Scientist: The site on PRTRC system protein B, from Betaproteobacteria, mixes greasy side chains, a strand's backbone and scattered charges. How does an antibody Fv satisfy them all at once?

The target is: MDGDLLLWWVPPAKRHIVFRAPELGAPERGEVVPHPGLVFAASSRVWKVWAVKGRSRPALQTPLFQSPYFNVWEGGDICRGNVQVPEGTATEKIDAWNAAFLGSFFTHPNSQGKLVRYRGGAYPFWRDMLDGKFKKFPERVLIDAKTTLGKLLGMGAQDDD

The starting Fv is: VH: EVQLVQSGAEVKKPGESLKISCKGSGYSDDFFVVGWVRQMPGEGLEWLGIINSYDSDTKYSPSFQGQVTISVDKSINTAYLHWSSLKASDTAMYFCARFAVAWDGNSFINIVLDPWGQGTLVTVSS VL: EIQMTQSPSTLSASVGDRVTITCRASQSSSNSLAWYQQKPGKAPKLLIYKTIKLPSGVPSRFSASGSGTEFTLTISGLQPDDFATYYCQQFSGQSAAFGQGTKVEIK

In silico complex, binder last:
Amino acid sequence: MDGDLLLWWVPPAKRHIVFRAPELGAPERGEVVPHPGLVFAASSRVWKVWAVKGRSRPALQTPLFQSPYFNVWEGGDICRGNVQVPEGTATEKIDAWNAAFLGSFFTHPNSQGKLVRYRGGAYPFWRDMLDGKFKKFPERVLIDAKTTLGKLLGMGAQDDD
Amino acid sequence: EVQLVQSGAEVKKPGESLKISCKGSGYSDDFFVVGWVRQMPGEGLEWLGIINSYDSDTKYSPSFQGQVTISVDKSINTAYLHWSSLKASDTAMYFCARFAVAWDGNSFINIVLDPWGQGTLVTVSS
Amino acid sequence: EIQMTQSPSTLSASVGDRVTITCRASQSSSNSLAWYQQKPGKAPKLLIYKTIKLPSGVPSRFSASGSGTEFTLTISGLQPDDFATYYCQQFSGQSAAFGQGTKVEIK
């Protein structure tokens, strides 16, 4: 049972991110980089993330995109590893939930397919991001999740549960 | 401001076909999610089903599966409820309602039915 | 397939009264209990969402509470405009489940 499912949006912003992926040029590398808009879902069993384009609050028609981050599976599931998540899903916990994901160490792409549409794939992309080559998150690299917020919310609540 | 405007009242005989409409206006996108609700005389609200205009995906209440057809014409932002053969027991007020996001604070996403159409009274009698 | 049961089905009250309407769900559901107000011949109007939240324009005399399977709507200081039928509602997947309604009538 999913109990209290929490759904929220985070607008685009510059935030610190840390990788532990030697392919990015050092055993551990962190920088403040631009991030896309994000939609999260969380409960006792669920922790998912998608990207959205633009700076406006999403509406039902807003297209969802696959997350560009390491440690996230193709369906949006965030790999927890040893990350300590907040207890409960009250609205006051949004900052703690965001910190749990964005403040974790990103180690490897989890997706079987492409994580981003970028020459050379996810490692060159995130290397360029960490090098400061982008002033804003380059939304063209996002991979279409083939759904919208409205379609996701309708399907996410499961038929006749 | 978004509005849903339904077609006018109908008086029909058993066995006739009928298609009533729900047109969205006041917004410029070509995507909406609409549900249909029946209210029989003196009774409560009953869910009939949903249509998503993005892909025309529908889901019917089990009680109404096979009894009505829900469809959409997204070129004119209009949803439809259709009977191929009306029965006297179809006499009711029919509402459409739009699924919408209702925000809780700056970040939280909630789903509500808002706005509702004004209703279409369907009377089926001999 | 959530069943919603309201009580009472009819409630007689006077202007100024405090009234309470109860809604019971057959099973617990995550979030999104809503309350609607319907006047005769009119469409329902959203009154409360996410169990306790009032949309802009809804008077503060309306309040709501509850969790799990038990929910209440309270009108503190009933006004003439509040004589109407009230419905609770939850989503189960893409389907809406409504309570049977509570008619608030003038005594």

Colleague: Structures and binding effects here are computed estimates, untested by experiment. H: and L: mark the heavy and light chains, unprefixed residues are the target's, and numbering is sequential along each chain. Each mutant is compared with the parent, the best design so far.

Scientist: H:Asp29 hydrogen-bonds to Gln61, and H:Val101 rests against Leu60. Could H:D29Y/H:V101W boost binding?

Colleague: No, predicted binding falls sharply, and the mutant has no reliable placement. The rings may be too bulky, but neither can be blamed alone.

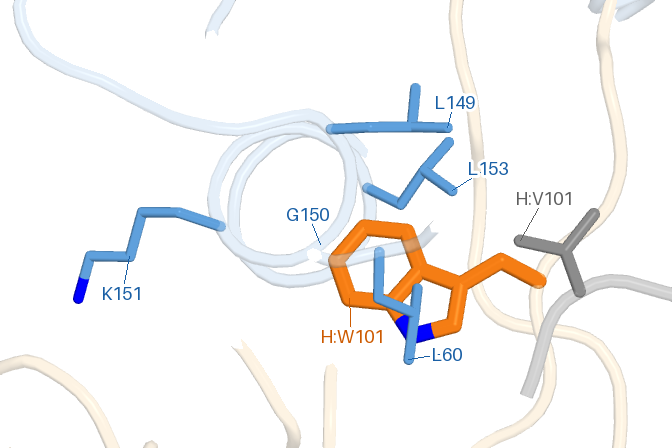
H:V101W is overlaid on the parent's pose near Leu60 and Leu153, with the old side chain gray, the new one orange and target residues blue. In every panel, a dashed line is a polar contact in that particular model; the description keeps to bonds found in a majority of the models.

Scientist: H:Asp57 forms a salt bridge with Lys151, and H:Asn106 has a backbone hydrogen bond to Arg57. Is binding preserved in H:D57Q/H:N106Q?

Colleague: No, it is predicted to drop, and the pose is uncertain. Losing the charge opposite Lys151 is a plausible cause, though the mutations aren't separated.

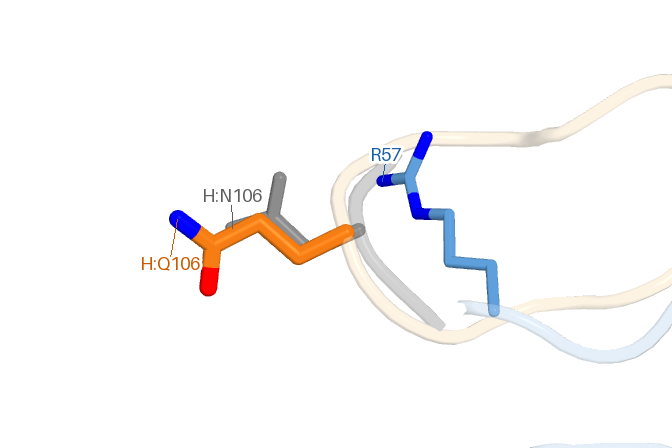
H:N106Q is shown with Arg57.

Scientist: I'm worried that H:D57E, lengthening that same partner of Lys151, might wreck binding. Should I be?

Colleague: Yes, binding is predicted to worsen. Glutamate keeps the charge but finds no lasting contact, so its extra carbon probably misplaces the carboxylate.

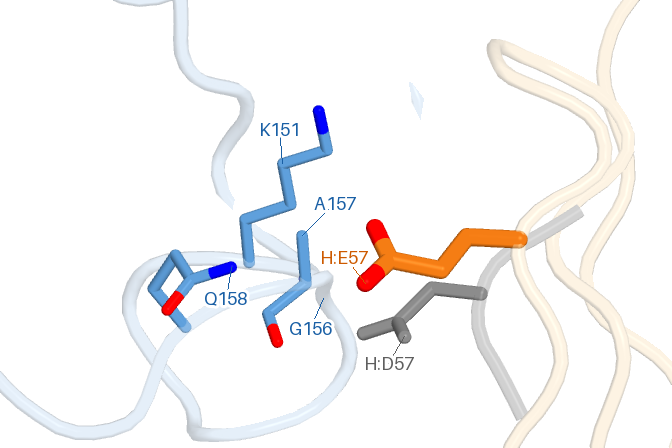
H:D57E is shown with Lys151 and Gln158.

Scientist: Should I expect a boost from H:D57S, which puts a small hydroxyl in place of the acid facing Lys151?

Colleague: No, expect a steep decline, with no dependable pose. This parent seems to lean heavily on that salt bridge.

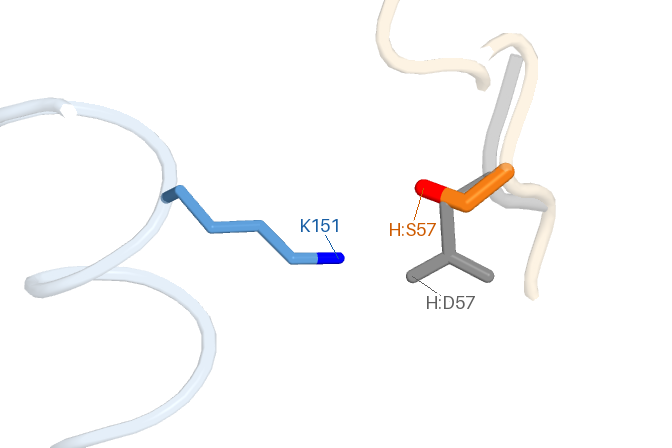
H:D57S is overlaid on the parent's pose beside Lys151.

Scientist: L:Ser28 only grazes Met1. How does L:S28G bind compared with the parent?

Colleague: About equally, by prediction. Glycine brushes Met1 and Asp4, and the H:Asn106 backbone bond to Arg57 disappears. Neither that bond nor the serine appears essential.

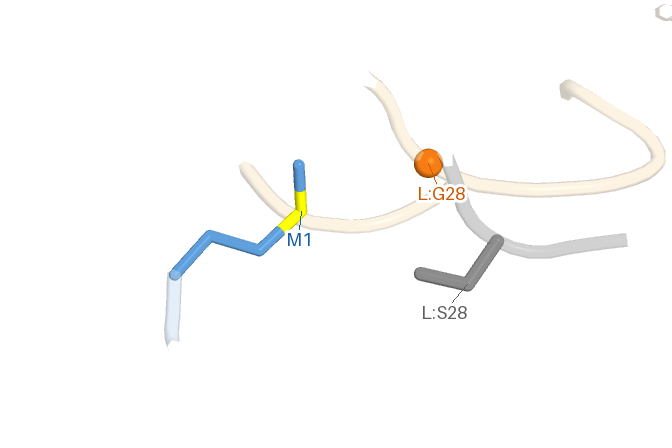
L:S28G is shown with Met1.

Scientist: H:Asp29 bonds to Gln61, while H:Lys59 has no regular partner. Would H:D29T/H:K59I help or hurt?

Colleague: It is predicted to hurt. The pose moves, threonine only skims Gln61, and isoleucine makes no stable contact. The lost hydrogen bond may matter, but H:K59I could contribute too.

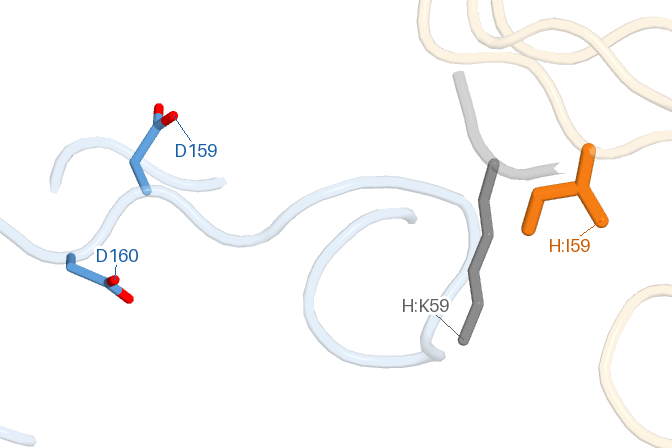
H:K59I is shown with Asp159 and Asp160.

Scientist: L:Gln27 makes no consistent contact. Could L:Q27Y strengthen binding?

Colleague: No, predicted binding stays level, so the parent stands. Tyrosine finds no partner either, suggesting that this position lies outside the working interface.

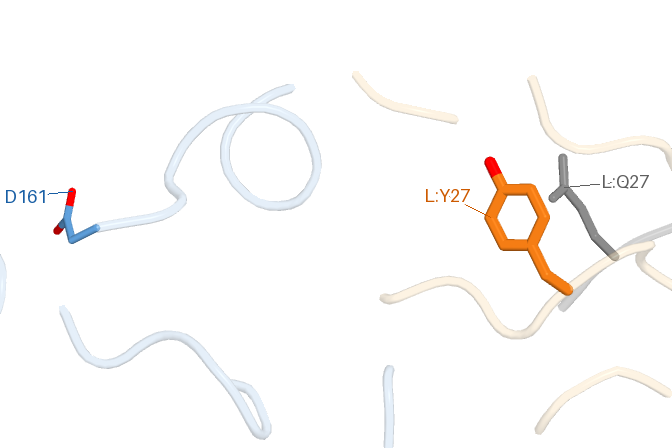
L:Q27Y is shown with Asp161.

Scientist: H:Asn52 lightly touches Lys151. Is binding preserved in H:N52D?

Colleague: Preserved and improved, in the prediction, so this becomes the parent. Aspartate forms a salt bridge with Lys151, alongside H:Asp55 and H:Asp57. It probably works by adding charge with almost no change in shape.

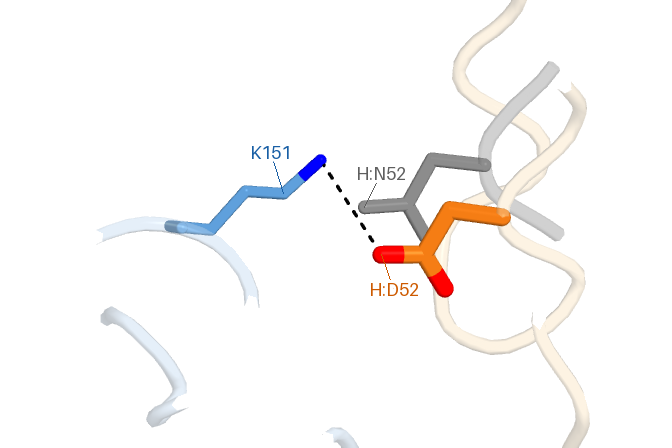
H:N52D is shown with Lys151.

Scientist: H:Ile111 sits against Leu153. Should I worry about H:I111L?

Colleague: Yes, modelled binding weakens. Leucine still meets Leu153, while H:Ile109 gains contact with Leu153 and L:Gln94 with Gly154. The contacts don't explain the decline.

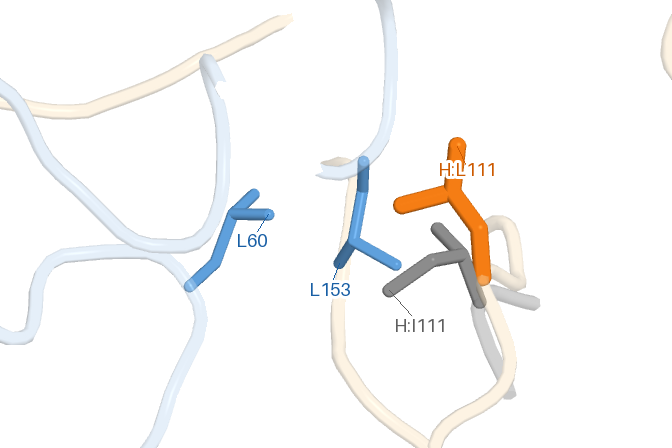
H:I111L is shown with Leu60 and Leu153.

Scientist: H:Ser107 bonds to the Trp9 backbone through both its own backbone and its hydroxyl. H:Ile109 pairs backbones with Leu7 and touches Leu7, Trp8 and Leu149. Should I expect H:S107N/H:I109F to boost binding?

Colleague: Yes, a boost is predicted, and both mutations carry forward. The backbone pairing survives, asparagine trades the hydroxyl's bond for packing against Trp9, and phenylalanine also reaches Val39. Elsewhere, H:Val101 gains Leu149, H:Ile111 gains Leu60 and L:Phe91 gains Leu153, while H:Gly105 loses its bond to Arg57. Fuller hydrophobic packing is a likely reason, though the credit belongs to the pair.

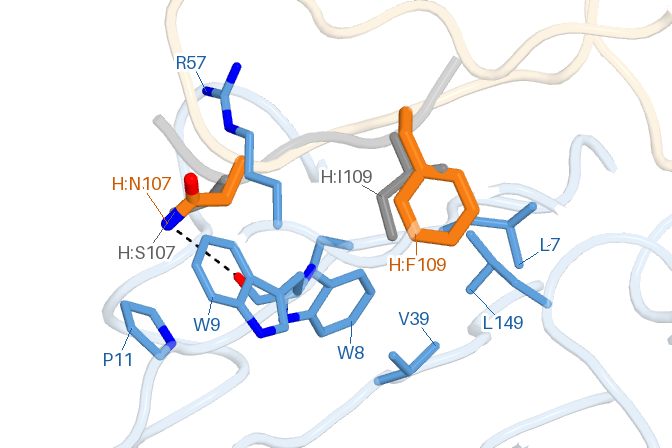
H:S107N/H:I109F is shown with Leu7, Trp8, Trp9, Val39 and Leu149.

Scientist: H:Phe108 lies against Leu6, Trp8, Ala90, Thr91 and Ile94. How does H:F108S compare with the parent?

Colleague: It is predicted to bind more tightly and becomes the parent. Serine only skims that patch, but L:Ser30 now touches Asp4 and Gly156 and forms a backbone hydrogen bond with Gly156. Perhaps removing the ring lets the light chain settle closer. A well-buried side chain isn't necessarily a helpful one.

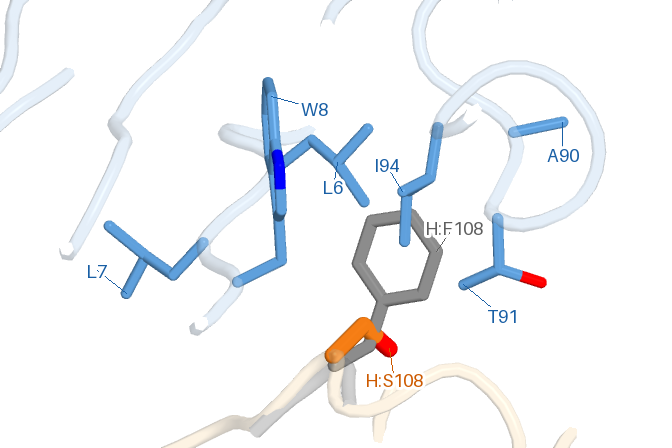
H:F108S is shown with Leu6, Trp8, Thr91 and Ile94.

Scientist: H:Trp103 nestles against Trp9, Arg57 and Pro58. Would H:W103Y help or hurt?

Colleague: Neither, by prediction, so tryptophan stays. Tyrosine leaves Trp9, keeps Arg57 and Pro58, and hydrogen-bonds to the Pro58 backbone. The pose shifts, H:Phe99 trades Leu153 for Met155, and H:Asp52 and H:Asp57 lose their salt bridges. Gains and losses may cancel.

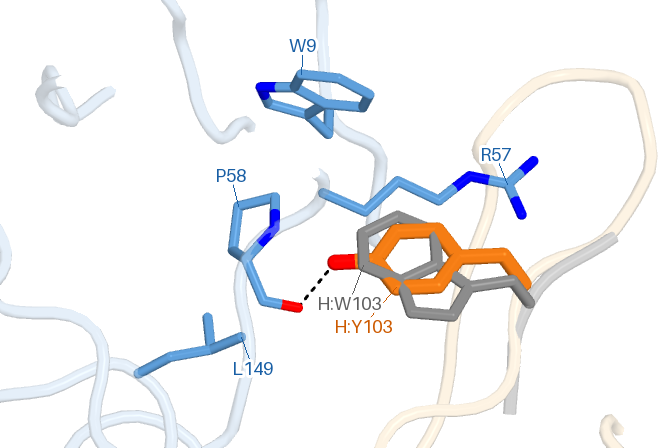
H:W103Y is shown with Trp9, Arg57 and Pro58.

Scientist: Could H:W103Y/H:I111L boost binding? It changes that tryptophan along with the isoleucine now touching Leu60 and Leu153.

Colleague: No, predicted binding stays level, and the parent is kept. Tyrosine makes the same contacts as before, and in a shifted pose both leucine and H:Phe99 meet Met155. H:Phe31 gains Leu60 and H:Asp104 bonds to Thr91, perhaps offsetting the loss of the salt bridges to Lys151. The earlier cost of leucine seems to depend on its surroundings.

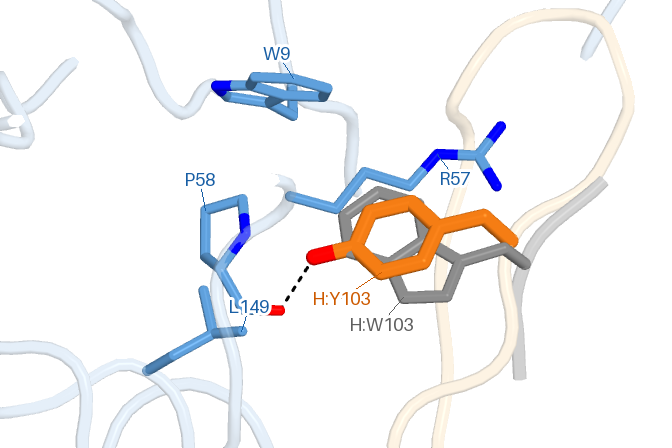
H:W103Y, from the combined mutant, is shown with Trp9, Arg57 and Pro58.

Scientist: H:Val101 contacts Leu60. Is binding preserved in H:V101L?

Colleague: Yes, essentially preserved in the model, so valine stays. Leucine touches Ala59 as well as Leu60, and the pose moves. H:Phe99 and H:Ile111 reach Met155, H:Phe99 leaves Leu153, and L:Gln94 replaces L:Ser30 at Gly156. A little extra bulk seems to rearrange contacts without net benefit.

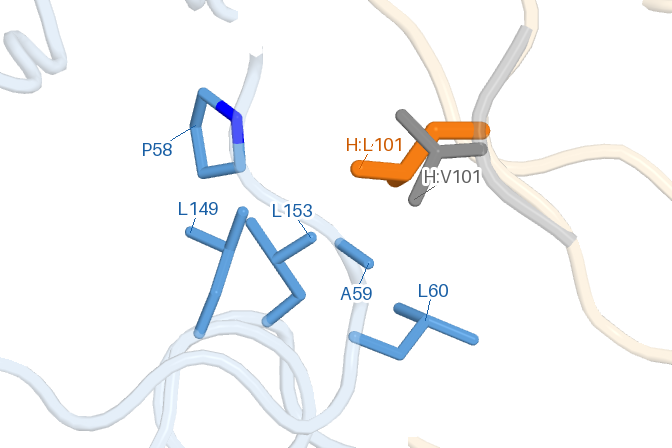
H:V101L is shown with Ala59 and Leu60.

Scientist: H:Asp57 still pairs with Lys151. Should I worry that H:D57V might wreck binding?

Colleague: No, it seems to leave predicted binding alone, and the parent stays. Valine makes no lasting contact, while H:Asn106 picks up Thr91. With H:Asp52 present and CDR-H3 changed, this acid may have become dispensable. However, valine is tried only in this parent, so the side chain itself could also explain the difference.

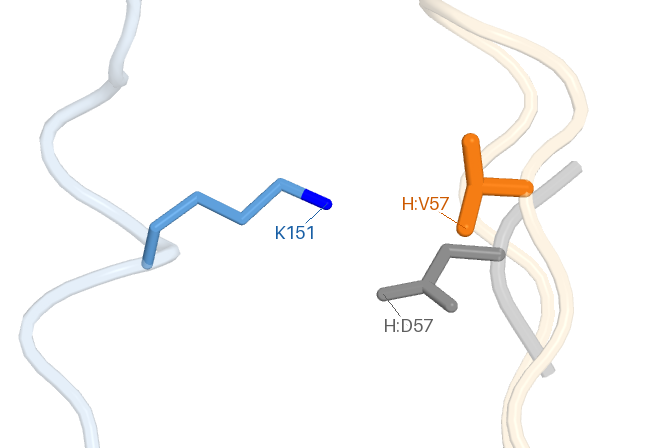
H:D57V is shown with Lys151.

Scientist: Should I expect a boost from H:W103S/H:I111V? It shrinks the residue against Trp9, Arg57 and Pro58, and the one against Leu60 and Leu153.

Colleague: No, expect a large decline. Serine has no stable contact, and valine keeps only Leu153. H:Asp29 loses Gln61, H:Val33 loses Leu60, and H:Asp104 loses its backbone bond to Arg57. New contacts from H:Asn107 and H:Phe109 to Trp9, and from H:Ser108 to Arg57, apparently can't compensate. Since tyrosine is tolerated at H:103, I suspect the missing ring, but the valine isn't tested alone.

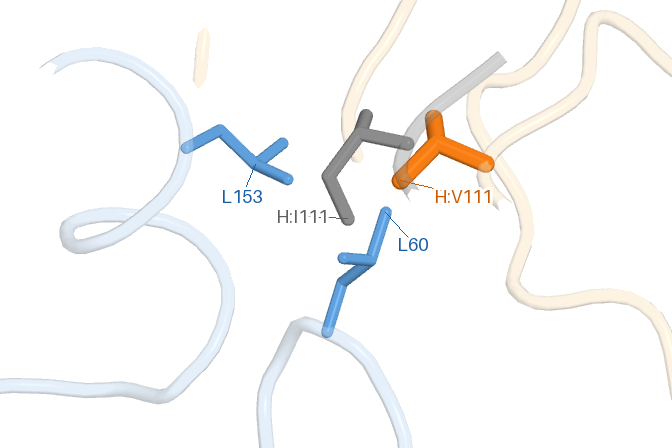
H:I111V is shown with Leu60 and Leu153.

Scientist: Which design comes out best overall?

Colleague: The one carrying H:N52D/H:S107N/H:F108S/H:I109F. It is predicted to bind far better than the start, with a confidently modelled interface.

Its sequence is: VH: EVQLVQSGAEVKKPGESLKISCKGSGYSDDFFVVGWVRQMPGEGLEWLGIIDSYDSDTKYSPSFQGQVTISVDKSINTAYLHWSSLKASDTAMYFCARFAVAWDGNNSFNIVLDPWGQGTLVTVSS VL: EIQMTQSPSTLSASVGDRVTITCRASQSSSNSLAWYQQKPGKAPKLLIYKTIKLPSGVPSRFSASGSGTEFTLTISGLQPDDFATYYCQQFSGQSAAFGQGTKVEIK

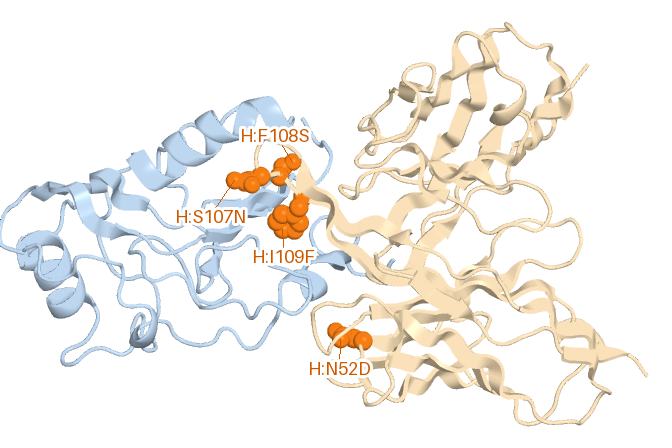
The final complex is shown with the target pale blue, the binder pale orange and the side chains that differ from the start as orange spheres.

Scientist: So what does this target want from a binder?

Colleague: The predictions favor a CDR-H3 that pairs backbones with the target's strand at Leu7 and Trp9. Asparagine at H:107 and phenylalanine at H:109 are favored together, with the ring against Leu7, Trp8, Val39 and Leu149. Between them, H:108 does better with small serine than with phenylalanine. H:103 seems to want an aromatic against Arg57 and Pro58.

Leu60 and Leu153 suit the hydrophobic side chains of H:Val33, H:Phe99, H:Val101 and H:Ile111. Lys151 favors short acids at H:52, H:55 and H:57, though H:57 tolerates valine in the final design. At the edges, H:Asp29 bonds to Gln61, and L:Ser30 pairs backbones with Leu5 and Gly156.

The predictions argue against large rings at H:29 and H:101 together, against shrinking H:103 and H:111 together, and against replacing H:Asp57 in the starting design, even with glutamate. The mutations tried at L:27 and L:28 offer no expected gain.